User: The target is an NmrA-like domain-containing protein from Mesangiospermae.

Target sequence: MASSKSKILFIGGTGYIGKYIVEASVLAGHPTFVLVRESTLVSDSRAQVIGTFKSLGVDFIIGDLYDHKSLVEAIKKVDVVIPIS

Starting minibinder: LPEAAREFLRLAEEEAEAAEEKGPEEAVEEAAEETDDPTAELLVNAVKEVYEEEGPKKIVVKFIRSLLRRFLRRFA

Co-folded model of the target and the binder:
Amino acid sequence: MASSKSKILFIGGTGYIGKYIVEASVLAGHPTFVLVRESTLVSDSRAQVIGTFKSLGVDFIIGDLYDHKSLVEAIKKVDVVIPIS
Amino acid sequence: LPEAAREFLRLAEEEAEAAEEKGPEEAVEEAAEETDDPTAELLVNAVKEVYEEEGPKKIVVKFIRSLLRRFLRRFA
């Protein structure tokens, strides 16, 4: 049956270093999720990295470290959580 | 930099597999101790709530900043 790769949630992965790590996760075959605030999705300054992640097949989860319920729901979807700051 | 990112992710995956053997509660507490980031407590509390709702599961938390810093120093 299909190979099982750990599902990985990145928190704050739209910065410079995070971009490369998120890309590496996708290329390694991991189902890859990025926790983003809705404002980040529409941000001009993040538009290029958001577009790159979409083209790679990254799944976005709307949420925020300070929104406890959104964080809990995001963590339920994955196996590994990597906060990037 | 792309090669470094792939090696870093491989190392993080090895740590995740090791943390699964320890147990998820120990792994989360250990991860929080590795950083001074005040948001670590927020993440730990959320992970513990997931454990309460779904039972213990293999969720691994790794603060990539400390690992990345160590990795980059070896290339400097």

Expert: All structures here are computer models, and their effects on binding are predicted, not measured.

User: What do the binder mutations L9F and I59L do? L9 rests on target A24 and S25, and I59 on target I75.

Expert: The model finds this candidate about as likely to bind, so the start remains the reference. F9 trades target A24 for I8 and H30, while L59 adds D79. Both sites seem to tolerate another hydrophobe.

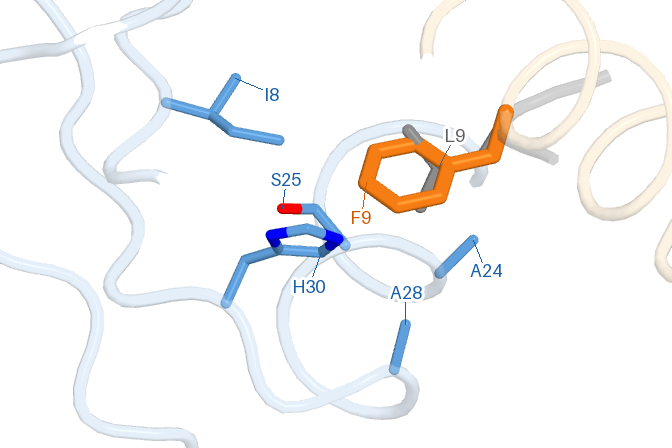
L9F near target I8, S25 and H30, with the old side chain gray, the new one orange and target residues blue. The close-ups each come from a single predicted structure, whose polar contacts are dashed; the discussion ignores those that don't recur across predictions.

User: And E13M with L42Q? E13 hydrogen-bonds to target H30, and L42 lies against target Y66.

Expert: Predicted binding hardly moves. M13 gives up the hydrogen bond but nestles among target I8, H30 and V80, perhaps an even trade. Q42 still meets Y66.

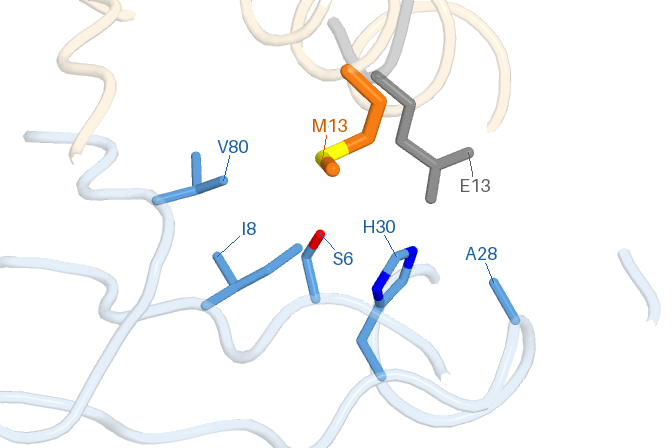
E13M with target I8, H30 and V80.

User: What about E49Q and K57N? E49 hydrogen-bonds to target H68 and touches V72, while K57 bonds to the backbone of target K76.

Expert: The model sees little difference. Q49 keeps both contacts, suggesting the charge is dispensable. The shorter N57 loses steady contact at no evident cost.

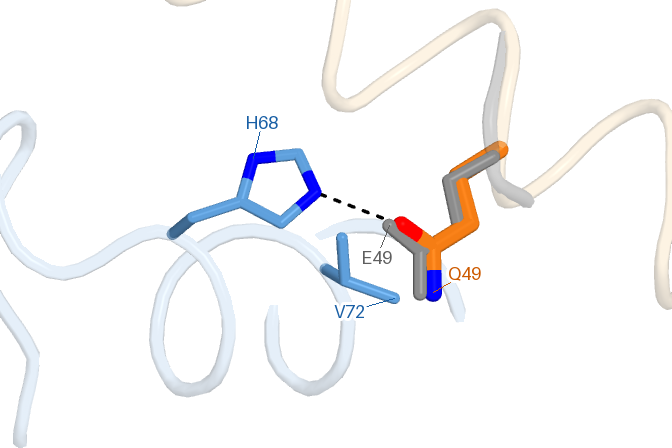
E49Q beside target H68 and V72.

User: How do A16I and K62L fare? A16 only grazes target V80, and K62 pairs its backbone with target V81.

Expert: This candidate is more likely to bind, by the model, and becomes the reference. I16 reaches V80, and L62 keeps the pairing while touching target I82. Covering this hydrophobic strand probably helps, though neither mutation can be credited alone.

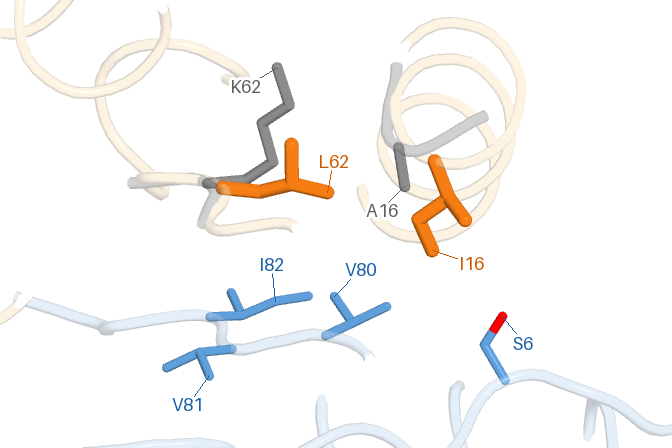
K62L and A16I along target V80, V81 and I82.

User: What of A12S and I64F? A12 skims target I82. I64 sits on target I21 and I84, with a backbone bond to P83.

Expert: The predicted chance of binding holds level. S12 stays marginal, and F64 adds target I17 without apparent benefit.

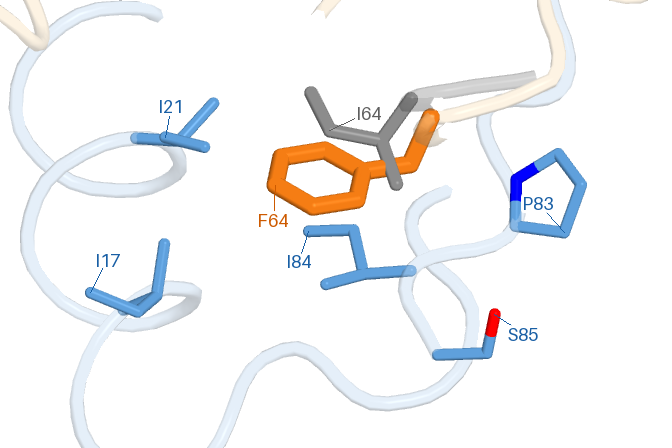
I64F among target I17, I21 and I84.

User: Take F8M and K57R. In the reference, F8 hardly meets target I21, and K57 bonds to the backbone of target K76.

Expert: Binding becomes more likely in the model, making this the new reference. Flexible M8 settles onto I21. R57 bonds to the backbone of target I75, K76 and V78 and forms a salt bridge with D79. Arginine's broad hydrogen-bonding head plausibly suits this helix end, but either mutation could be responsible.

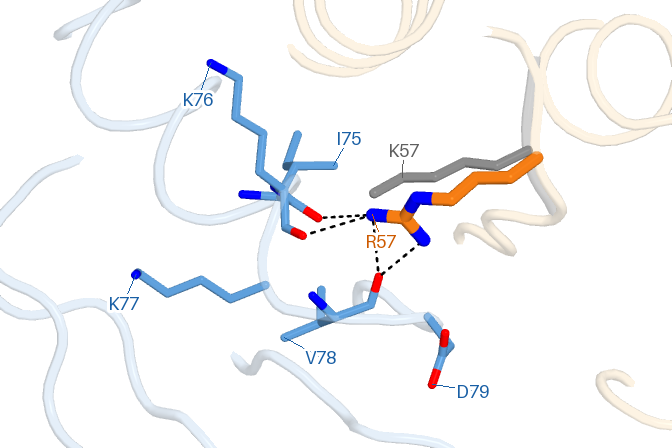
K57R beside target I75, K76, V78 and D79.

User: And L1Y with L62N? L1 covers target Y16, I17 and Y20, while L62 pairs with target V81.

Expert: The model rates this less likely to bind. Y1 only brushes Y16 and Y20. N62 keeps the backbone pairing but puts a polar group by a hydrophobic strand. Either could weaken the packing.

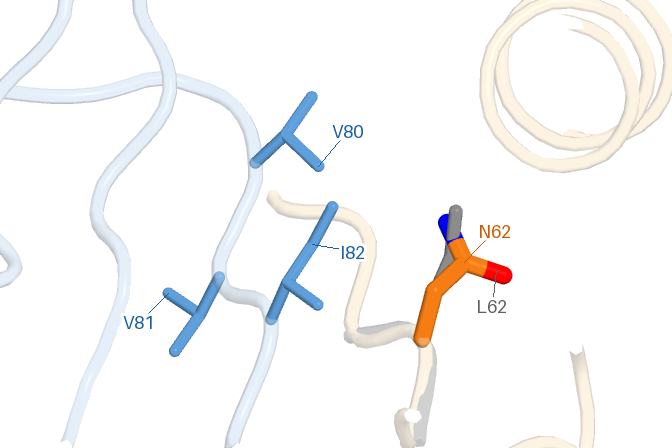
L62N next to target V80, V81 and I82.

User: What happens with I16P and E54Y? I16 contacts target V80, and E54 leans on target K76.

Expert: This one is far less likely to bind, by the model. P16 scarcely reaches V80. Y54 gains a hydrogen bond to K76, but binder E53 loses its salt bridge there. Proline disrupts helices, making it the likelier culprit.

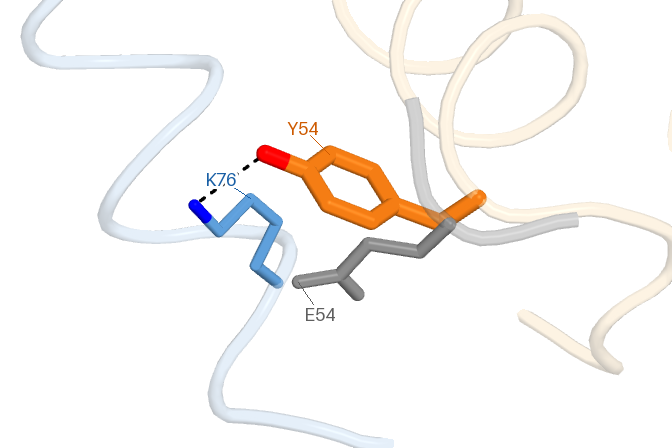
E54Y beside target K76.

User: How about R6K and L9Y? R6 grazes target A24, and L9 rests on target A24 and S25.

Expert: The modelled likelihood of binding drops. K6 has no stable contact. Y9 keeps leucine's partners and hydrogen-bonds to target H30, while binder E13 stops packing there. Phenylalanine was tolerated, so the hydroxyl may fit poorly, though R6K could contribute.

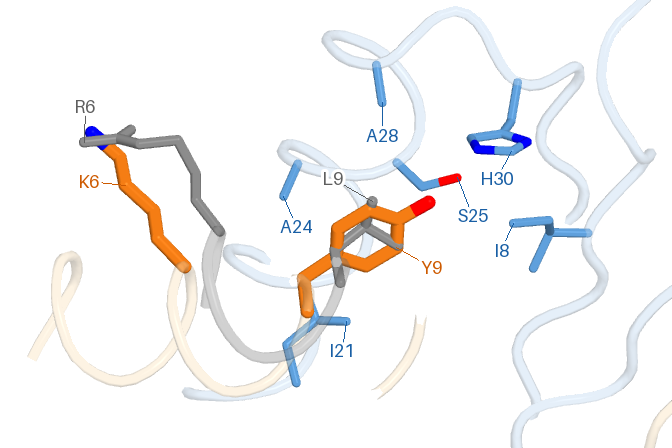
L9Y and R6K near target A24, S25 and H30.

User: Consider T39K, E49K, R57Q and I59T. On the target, T39 touches L65, E49 meets H68 and V72, R57 holds D79 and the nearby backbone, and I59 contacts I75.

Expert: Together they make binding less likely in the model. K39 retains L65, but K49 loses the H68 bond, Q57 lets go and T59 leaves I75. Binder V60 also loses its backbone bond to D79, so the strand pairing may be fraying.

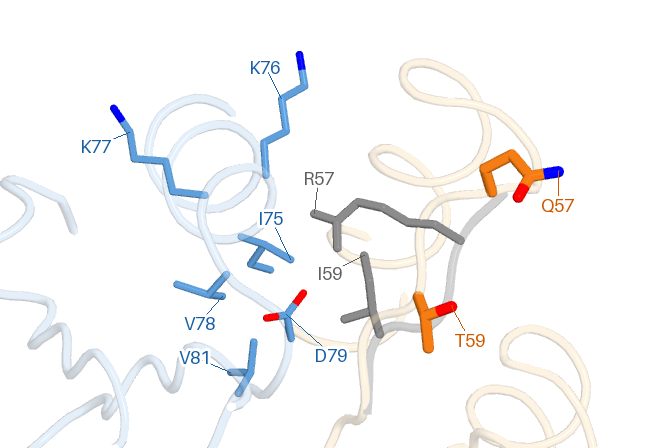
R57Q and I59T around target I75, V78 and D79.

User: What about E13R, A46R, V50R and L62M? On the target, E13 engages K5 and H30, A46 touches L71, V50 lies on V72, I75 and K76, and L62 pairs with V81.

Expert: The model judges binding much less likely and cannot place the binder reliably, so the new contacts are unknown. Bulky, charged arginines at 46 and 50 plausibly disrupt a snug hydrophobic fit.

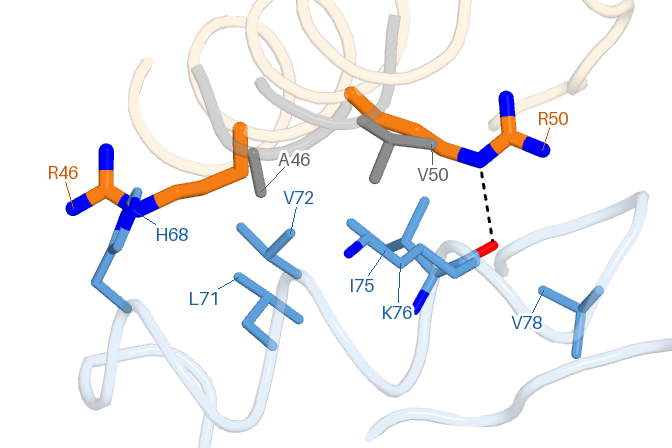
A46R and V50R with target L71, V72, I75 and K76.

User: And L42K with F63V? L42 lies on target L65 and Y66, and F63 on target P83.

Expert: By the model, the candidate is less likely to bind. K42 keeps both partners, while the smaller V63 nearly loses P83. Glutamine was tolerated at 42, which points toward the missing ring, though lysine's charge may matter too.

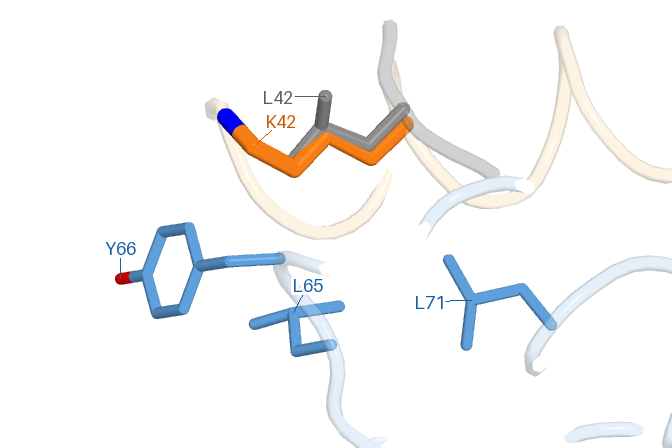
L42K against target L65 and Y66.

User: What do L9Q and V61N do? L9 contacts target A24 and S25, while V61 lightly touches target V81 and P83.

Expert: They lower the predicted chance of binding. The binder shifts: Q9 keeps only A24, N61 makes a backbone bond to V81, and binder L1 leaves target Y16, I17 and Y20. Losing hydrophobic side chains may loosen its seating.

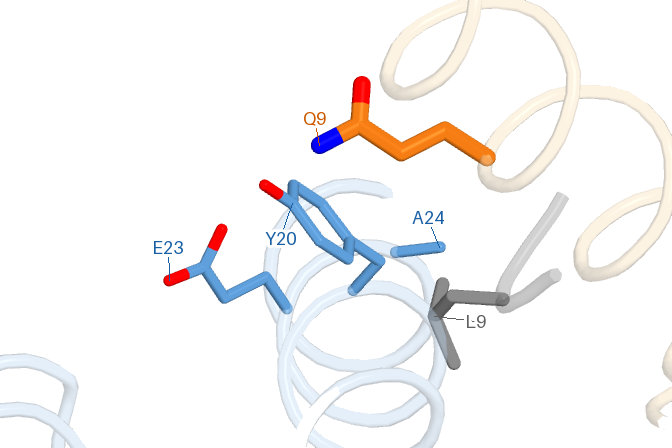
L9Q near target Y20, E23 and A24, with the old binder overlaid on the new pose.

User: How does I16L with I64F compare? I16 touches target V80, and I64 meets target I21, P83 and I84.

Expert: It is about as likely to bind as the reference, by the model. L16 keeps V80, and F64 again adds target I17. Both sites seem open to similar hydrophobes.

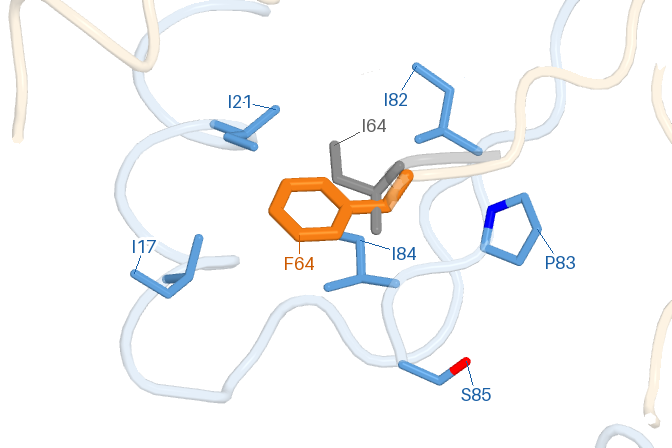
I64F with target I17, I21, P83 and I84.

User: What of V47A, E53Q, I59L and S66R? V47 and I59 touch target I75. E53 forms a salt bridge with target K76 but lies near E73, and S66 has no steady partner.

Expert: The model considers this more likely to bind, and it becomes the reference. Q53 hydrogen-bonds to K76 without repelling E73, a plausible source of the gain. L59 adds target D79, A47 recedes from I75, and R66 stays unengaged. Binder A46 gains target V72, although R57 loses its salt bridge. No mutation's share is isolated.

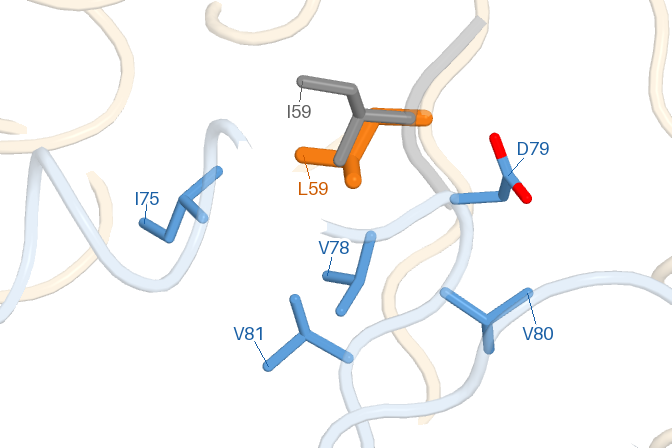
I59L beside target I75 and D79.

User: And L9Y, T39F, Q53W and L62F? On the target, L9 touches A24 and S25, T39 meets L65, Q53 bonds to K76, and L62 pairs with V81.

Expert: Predicted binding becomes far less likely. Y9 adds target A28 and H30, and F39 adds P83, but W53 loses K76 and F62 loses the backbone pairing. So many large rings may keep the surfaces from meshing.

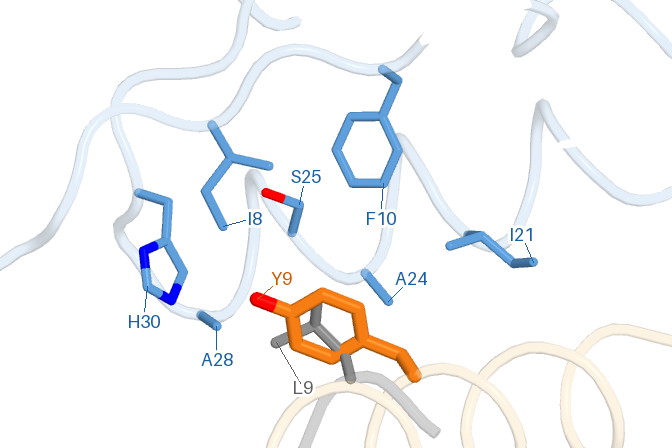
L9Y among target A24, S25, A28 and H30.

User: What about L1M, P2Y, Q53L and E54K? L1 covers target Y16, I17 and Y20, P2 touches Y20, and Q53 and E54 meet target K76.

Expert: This candidate is much less likely to bind, by the model. M1 loses I17, and Y2 moves to target L27. L53 cannot hydrogen-bond to K76, and K54 loses contact, perhaps through charge repulsion. Both patches appear to suffer.

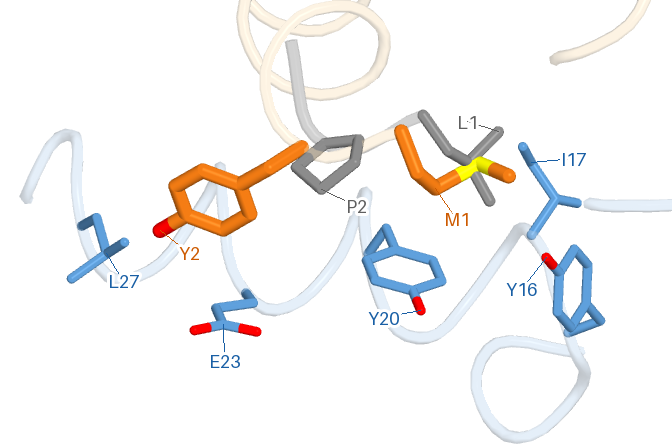
L1M and P2Y near target Y16, I17, Y20 and L27.

User: Which design comes out best?

Expert: The one carrying F8M, A16I, V47A, E53Q, K57R, I59L, K62L and S66R. Its interface is confidently modelled, and it is predicted to be far more likely to bind than the start.

Final sequence: LPEAAREMLRLAEEEIEAAEEKGPEEAVEEAAEETDDPTAELLVNAAKEVYEQEGPRKLVVLFIRRLLRRFLRRFA

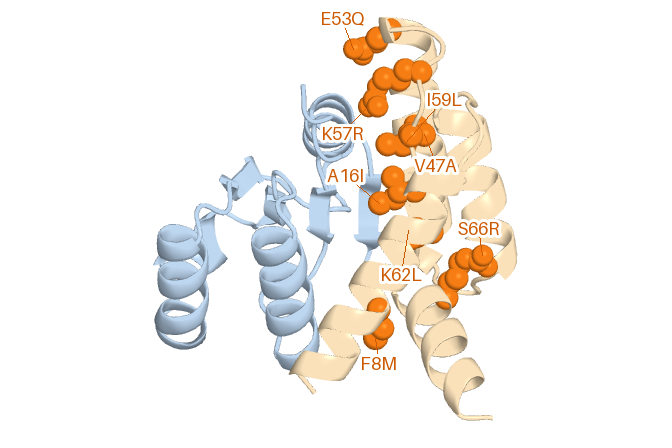
The whole final complex, with the target pale blue, the binder pale orange and mutated side chains as orange spheres.

User: What does this target want from a binder?

Expert: The predictions favor hydrophobic packing around a paired strand, though the grouped mutations leave individual roles uncertain. Binder residues 60 to 64 run along target D79 to P83, best with leucine at 62, phenylalanine at 63 and isoleucine or phenylalanine at 64. Isoleucine or leucine at 16 covers target V80.

On one side, binder L1, P2, A5 and L9 cover the target helix from Y16 to S25. On the other, L43, compact A46 and V50, and an aliphatic residue at 59 meet target L71, V72 and I75. At the rim, the predictions favor glutamate or glutamine at 49 for target H68, glutamine at 53 for K76, and arginine at 57 for the nearby backbone.

They argue against proline at 16, arginine at 46 and 50, tyrosine or glutamine at 9, asparagine at 61 or 62, and adding several aromatics at once. Extra contacts alone do not reliably improve predicted binding.